# Editing a nanobody interface against a YncE family protein

The target, a bacterial YncE family protein: MLLAFMPVATAQAKVDWEVSSAVQLDETPIDIAQTQGGDLTFLLTDEAKVVIYSAAGKIVGTIPVDPSVTDIAVSAKGEQLYLINSKRKTLQTVDINFIVEINAGDSPFLGPAGAKVVLAVFSDFQ

The starting binder, a 112-residue nanobody: EVQLVESGGGLVQAGGSLRLSCVASGIIVEDYSLAWYRQPPGNERDWVATIYEDDLQYADSVKGRFTVSRDNAKNTLYLQMNSLEPEDTATYYCWDSWDMIWGQGTLVTVSS

Predicted structure:
């Protein structure tokens, strides 16, 4: 069989979309920022914190912040968090180092909660 | 060096009241945004209240029961806790949001 191609294509830029996920939050989200590769998502909430999510949606850690922070941004690798307070005209930079705790006494592959990600905040050190 | 020292924790019956203090050095409390956080046993630290100038902000769980205030002459931050419930049991921490520095904490236990 010969496949007949119908190349009557009117090439147009198109956007197709669908909902990939939806989450009901317990806290009011204020702002969101993502690393360049999408590996981490940072969510500023009205509970005076930034919550850090993995690509799989697991909480990696939290950072306490002033509740009047209005906007956030993150560096490409998520190693710096920028806290913007528009009303107070301040910019605060938080240096982030991702520390992985591994349960050395548990050898199963998924040692199902043996490994935890511990977020540590370092000022001016990378 | 900024230091924050909490005190005033203890054991109290449900429905009771307690006032916590946070004495600051190395900063002037009048000029700073200062907060109370609490860490229930086995849980993360949760925001409770923040004071900056005349702006007072509270977590929903404590609104109407807790009051944050300061005494500038004593360089001290306060948390007045009324109508205490067992769920308020936690270590309470003073927090300096500008320097991101914690105090050592004071334990509050609310018994039923």
């Amino acid at each position: 069989m010969l496949l007949a191609f119908m190349p009557v294509a009117t090439a147009q830029a198109k956007v197709d979309w669908e909902v990939s996920s939806a989450v009901q939050l317990d806290e009011t989200p204020i702002d969101i920022a993502q690393t360049q590769g999408g590996d981490l998502t940072f969510l500023l909430t009205d509970e005076a914190k930034v919550v850090i999510y993995s690509a799989a949606g697991k909480i990696v850690g939290t950072i306490p912040v002033d509740p009047s922070v209005t906007d956030i941004a993150v560096s490409a690798k998520g190693e710096q968090l920028y806290l913007i307070n528009s009303k107070r005209k301040t910019l605060q930079t938080v240096d982030i180092n991702f520390i992985v705790e591994i349960n050395a006494g548990d050898s199963p592959f998924l040692g199902p909660a043996g490994a935890k990600v511990v977020l540590a905040v370092f000022s001016d050190f990378q | 060096e900024v230091q924050l020292v909490e005190s005033g924790g203890g054991l109290v019956q449900a429905g009771g009241s307690l006032r916590l203090s946070c004495v600051a050095s190395g900063i002037i409390v009048e000029d700073y945004s200062l907060a109370w956080y609490r860490q229930p046993p086995g849980n993360e630290r949760d925001w409770v209240a923040t004071i900056y100038e005349d702006d007072l902000q509270y977590a929903d769980s404590v609104k109407g029961r807790f009051t944050v205030s300061r005494d500038n002459a004593k360089n001290t931050l306060y948390l007045q806790m009324n109508s205490l419930e067992p769920e308020d049991t936690a270590t309470y921490y003073c927090w300096d949001s500008w320097d991101m520095i914690w105090g050592q904490g004071t334990l509050v236990t609310v018994s039923s």

The site spans a target strand carrying Pro64, the adjoining loop with Asp66 and Pro67, a patch at Glu47 and Ala48, and the stretch from Arg88 to Val94. The nanobody meets it with all three CDR loops and with framework residues Tyr37, Trp47 and Trp102.

All structures here are computed, and each outcome reflects a prediction rather than a measured affinity. Numbering is sequential along each chain, without an antibody scheme. Edits are made in the binder, and each design is compared with the template, the best design so far.

## Design 1: S97N

With S97N in CDR3, predicted binding is improved. Binder Ser97 already rests against and hydrogen-bonds to the target's Asp66. Asn97 stays in contact, and its own backbone still bonds to target Gln92, but its side chain now bonds to the backbone of Asp66. The longer amide may reach a better-placed partner. This design becomes the template.

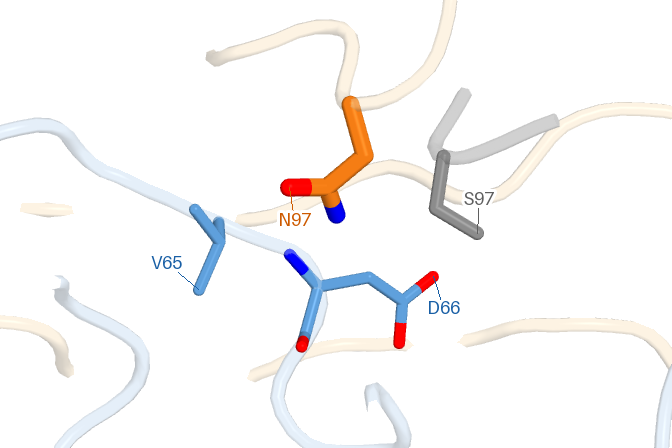
S97N beside target Val65 and Asp66, with the old side chain gray, the new one orange and target residues blue. In every panel, a dashed line is a polar contact in that particular model; the text counts only contacts that most of the models share.

## Design 2: Y52H

The CDR2 edit Y52H leaves predicted binding essentially unchanged. Binder Tyr52 lies against target Arg88. His52 does too, adding side-chain and backbone hydrogen bonds, while binder Glu53 gains a salt bridge to the same arginine. These bonds may merely replace bonds to water. The template keeps Tyr52.

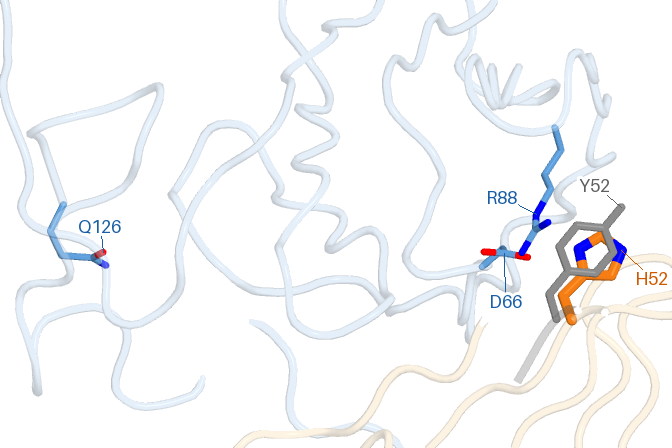
Y52H with target Asp66, Arg88 and Gln126.

## Design 3: Y52N

For Y52N, predicted binding is about the same. Asn52 trades the ring's contact with target Arg88 for a backbone hydrogen bond to it and a side-chain bond to target Asp66. Binder Glu53 now touches Arg88 and pairs with its charge, apparently compensating for the missing ring. The template stands.

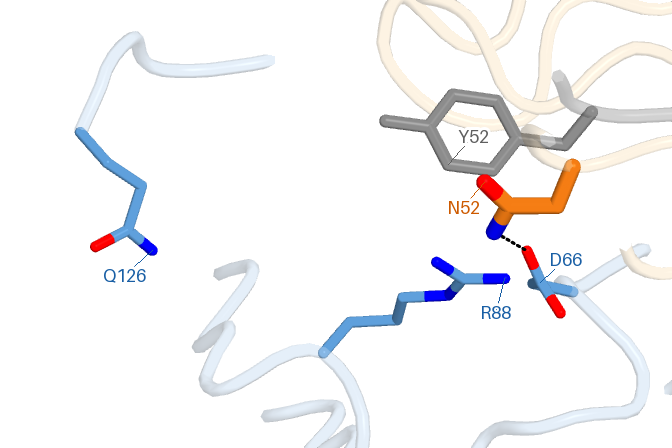
Y52N with target Asp66, Arg88 and Gln126.

## Design 4: Y52D/D55Y

Combining Y52D/D55Y in CDR2 reduces predicted binding. Binder Asp52 forms a salt bridge with target Arg88 but sits near the like charge of target Asp66. Tyr55 gives up the template's bridge between binder Asp55 and Arg88 and leans on target Ser68. Either edit could be costly, and neither is kept.

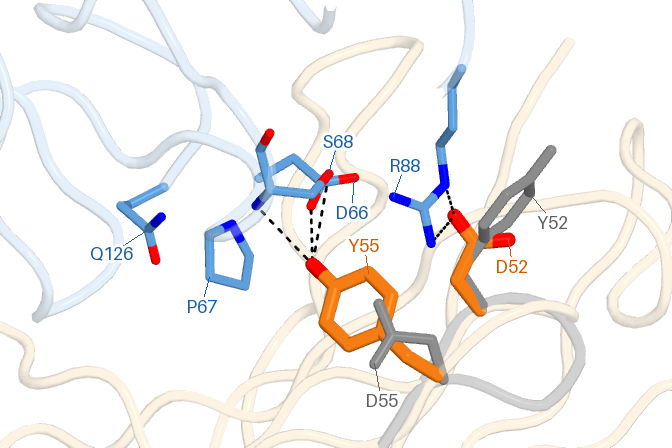
Y52D/D55Y with target Asp66, Pro67, Ser68, Arg88 and Gln126.

## Design 5: S33Q/D99H

Predicted binding is greatly reduced by S33Q/D99H, and the pair is discarded. In the template, Ser33 of CDR1 hydrogen-bonds to target Asp66, while Asp99 of CDR3 has no lasting contact. The edited binder cannot be placed reliably. Glutamine may be too long for the serine's space, though His99 could also contribute.

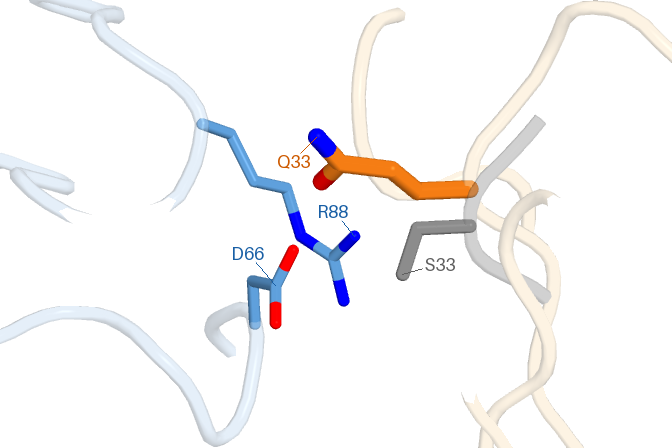
S33Q, one of the two edits, with target Asp66 and Arg88.

## Design 6: T50A/D99G

T50A/D99G brings a large reduction in predicted binding. Binder Ala50, in CDR2, touches target Pro67 as Thr50 does, and Gly99 stays clear of the target as Asp99 does, so the contacts do not explain the result. A looser fit at the proline or a more flexible CDR3 is possible. Both edits are dropped.

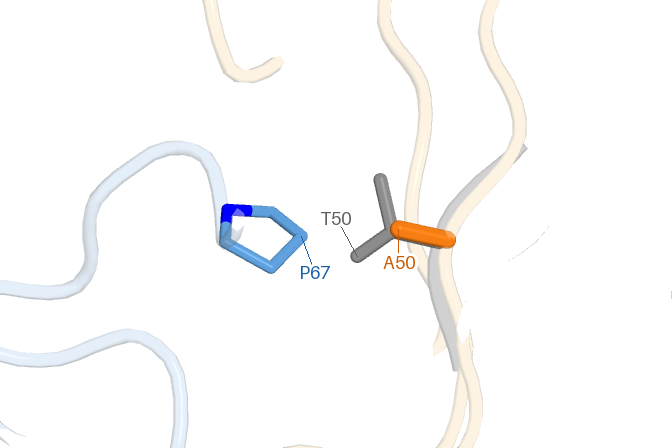
T50A, one of the two edits, with target Pro67.

## Design 7: A59F/D99N

A59F/D99N improves predicted binding. Binder Ala59, at the end of CDR2, only grazes target Glu47, whereas Phe59 lies against it, plausibly covering the nonpolar part of the glutamate. Asn99 makes no lasting contact but removes a negative charge from a binder facing several acidic residues. Either edit may be responsible, and both join Asn97 in the new template.

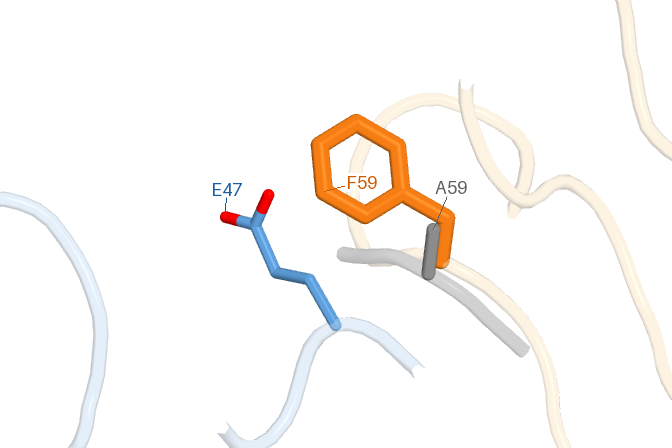
A59F, one of the two edits, with target Glu47.

## Design 8: S33F

With S33F, predicted binding is sharply reduced. Phenylalanine cannot supply binder Ser33's hydrogen bond to target Asp66, and no dependable placement of the binder emerges. This single edit shows that position 33 is sensitive, probably to added bulk, the loss of the hydroxyl, or both. Ser33 stays.

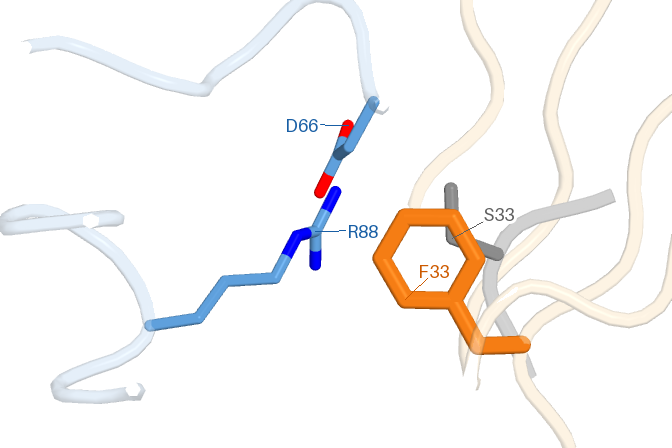
S33F with target Asp66 and Arg88.

## Design 9: D55E

D55E makes no appreciable difference to predicted binding. Binder Glu55 forms a salt bridge with target Arg88, just as Asp55 does. The long, flexible arginine can presumably accommodate either acid, and the template retains aspartate.

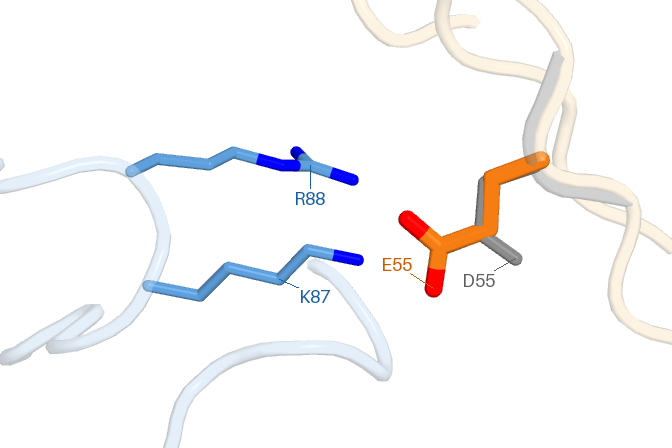
D55E with target Lys87 and Arg88, the old binder laid onto the new pose.

## Design 10: Y52I

Predicted binding is reduced by Y52I. Binder Ile52 still touches target Arg88, and binder Glu53 gains a salt bridge to it. Unlike tyrosine, histidine and asparagine, however, isoleucine has neither a flat face nor a polar group, which may make it a poor neighbor for arginine. The edit is set aside.

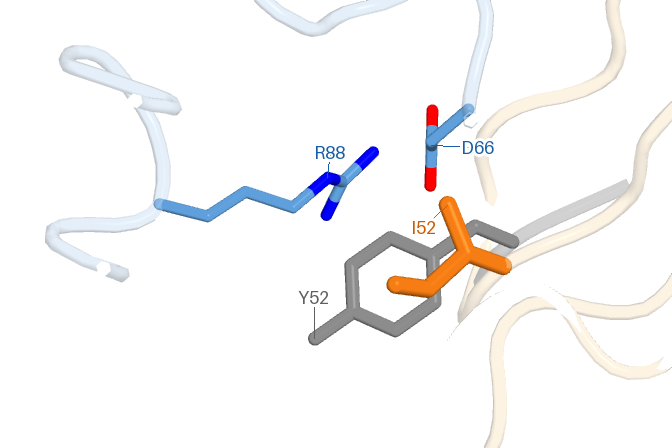
Y52I with target Asp66 and Arg88.

## Design 11: T50Q/F59S

Under T50Q/F59S, predicted binding is much reduced. Binder Gln50 remains against target Pro67, but Ser59 loses the phenylalanine's contact with target Glu47. Binder Ser33 picks up a hydrogen bond to target Arg88. Uncovering Glu47 and setting a longer polar chain beside the proline are both plausible costs, and the template is retained.

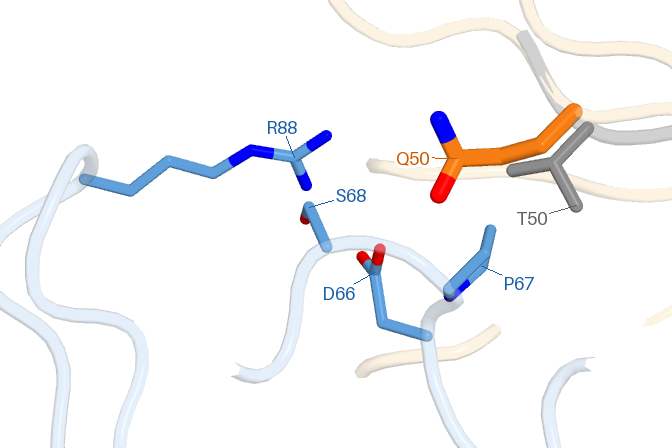
T50Q, one of the two edits, with target Asp66, Pro67, Ser68 and Arg88.

## Design 12: T50Y/Y52W

T50Y/Y52W reduces predicted binding. Binder Tyr50 extends threonine's contact with target Pro67 to Asp66 and hydrogen-bonds to Asp66 and Ser68. Trp52 stays against target Arg88 and adds a backbone bond to it. The binder shifts, and its Glu53 replaces Asp55 as the arginine's salt-bridge partner. The larger rings may fit only by disturbing the wider interface, and neither is adopted.

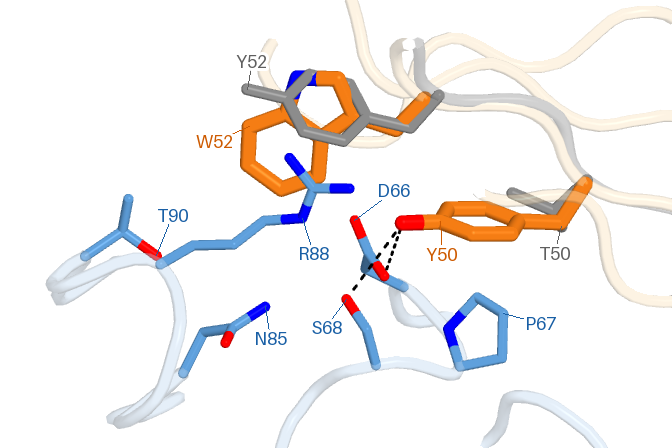
T50Y/Y52W with target Asp66, Pro67, Ser68, Asn85, Arg88 and Thr90.

## Design 13: Y52D

With Y52D alone, predicted binding is effectively unchanged, so the template stays. Replacing the ring against target Arg88, binder Asp52 forms salt bridges with Arg88 and Lys87 and a backbone bond to Lys87, though it lies near acidic Asp66. Binder Asp31 gains a backbone bond to Arg88, while Asp55 loses its salt bridge and Asn97 its bond to target Gln92.

These changes appear to cancel. The loss in design 4 may therefore stem from D55Y or the combination, although that design used an earlier template.

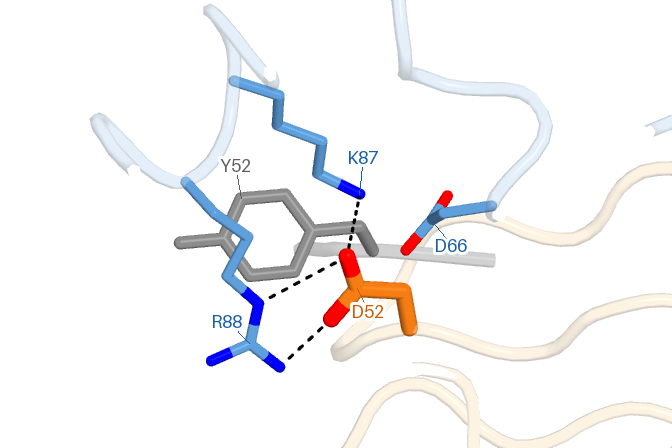
Y52D with target Asp66, Lys87 and Arg88.

## Design 14: F59G/N97G

A large reduction in predicted binding follows F59G/N97G. Binder Gly59 hardly reaches target Glu47, and binder Asp60 now lies near that like charge. Gly97 keeps the backbone bond to target Gln92 but loses asparagine's contacts with Asp66. Binder Trp95 newly touches target Val65. Lost contacts, repulsion and added flexibility could all contribute, and the edits are dropped.

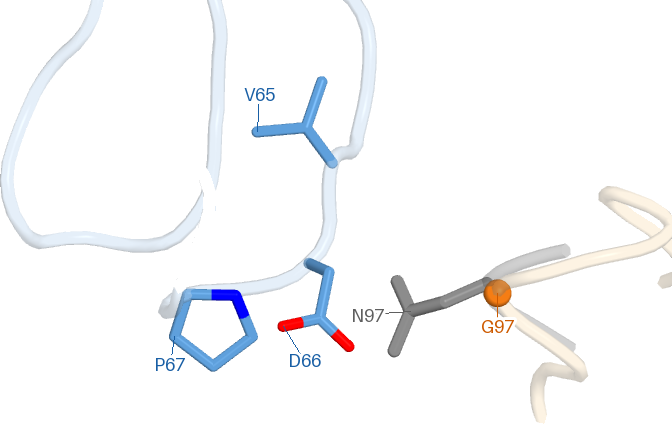
N97G, one of the two edits, with target Val65, Asp66 and Pro67.

## Design 15: F59A/N97F

F59A/N97F leaves predicted binding greatly reduced. Binder Ala59 only brushes target Glu47. Phe97 spreads over target Val65, Asp66 and Pro67 and keeps the backbone bond to Gln92, but cannot make asparagine's side-chain hydrogen bond. Target Arg88 gains a bond from binder Ser33 and loses its bridge to binder Asp55. Because earlier templates also carry Ala59, Phe97 is a likely contributor, though it is not tested alone. Neither edit is kept.

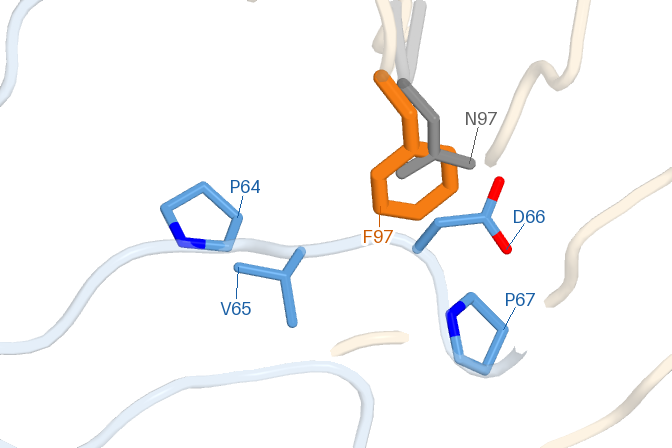
N97F, one of the two edits, with target Pro64, Val65, Asp66 and Pro67.

## Design 16: F59I

After F59I, predicted binding is about level with the template. Binder Ile59 rests against target Glu47 as phenylalanine does, suggesting that nonpolar bulk serves here without an aromatic ring. Phe59 remains.

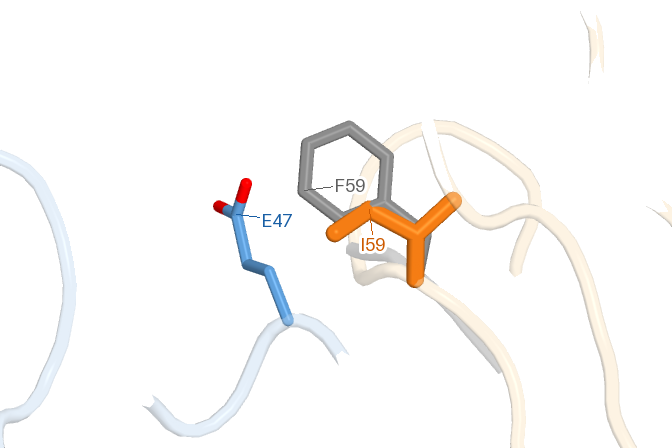
F59I with target Glu47.

## Design 17: S33R/Y52E

S33R/Y52E reduces predicted binding substantially and is not adopted. The edits replace binder Ser33, which bonds to target Asp66, and Tyr52, which lies against target Arg88. The new charges look complementary, yet the binder has no reliable predicted position. Given the other large replacements for Ser33, arginine's size is a plausible cause, but Glu52 cannot be excluded.

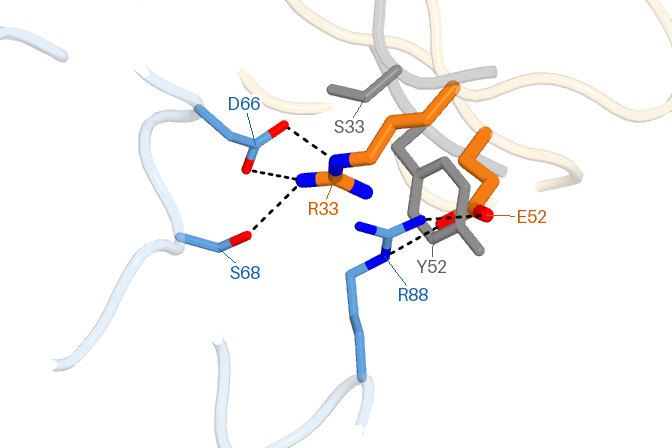
S33R/Y52E with target Asp66, Ser68 and Arg88.

## The final design

The best overall is design 7, carrying A59F/S97N/D99N. Its predicted binding is improved over the start, and its interface is modelled with moderate confidence.

Final sequence: EVQLVESGGGLVQAGGSLRLSCVASGIIVEDYSLAWYRQPPGNERDWVATIYEDDLQYFDSVKGRFTVSRDNAKNTLYLQMNSLEPEDTATYYCWDNWNMIWGQGTLVTVSS

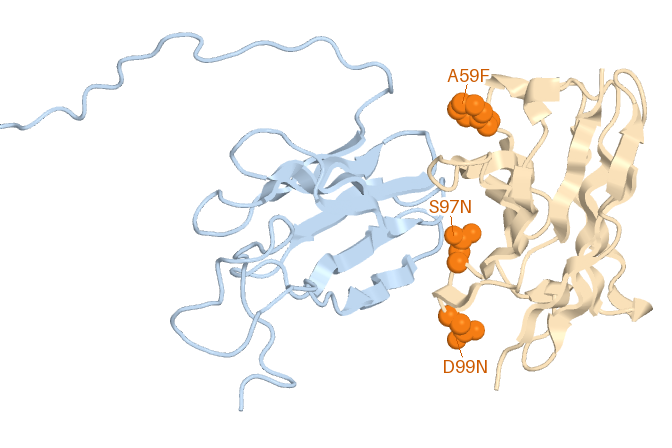
The final complex, with the target pale blue, the binder pale orange and side chains that differ from the start as orange spheres.

## What this target wants from a binder

The modelled interface rests on a largely aromatic surface. Binder Tyr37, Trp95 and Trp102 meet target Pro64, Trp47 covers Glu47, Ala48 and Pro67, and Gln57 also touches Pro67. Binder Trp98 meets Thr90 and Gln92, and Met100 meets Val94. These positions are never edited, so their individual importance is untested.

Around target Asp66, the predictions favor compact hydrogen-bonding side chains: serine at binder position 33 and asparagine at 97. They favor keeping Thr50 against Pro67 and a sizable nonpolar residue, phenylalanine or isoleucine, at 59 against Glu47, although the evidence for Thr50 and for bulk at 59 comes from paired edits. Asn99 accompanies an improvement without an established role.

Near target Arg88 there is more freedom. Binder position 52 accepts tyrosine, histidine, asparagine or aspartate, and 55 accepts either acid. The predictions disfavor bulk at 33, isoleucine at 52, large rings at both 50 and 52, and shrinking 59 while replacing Thr50 or Asn97. Extra hydrogen bonds and salt bridges do not by themselves improve predicted binding.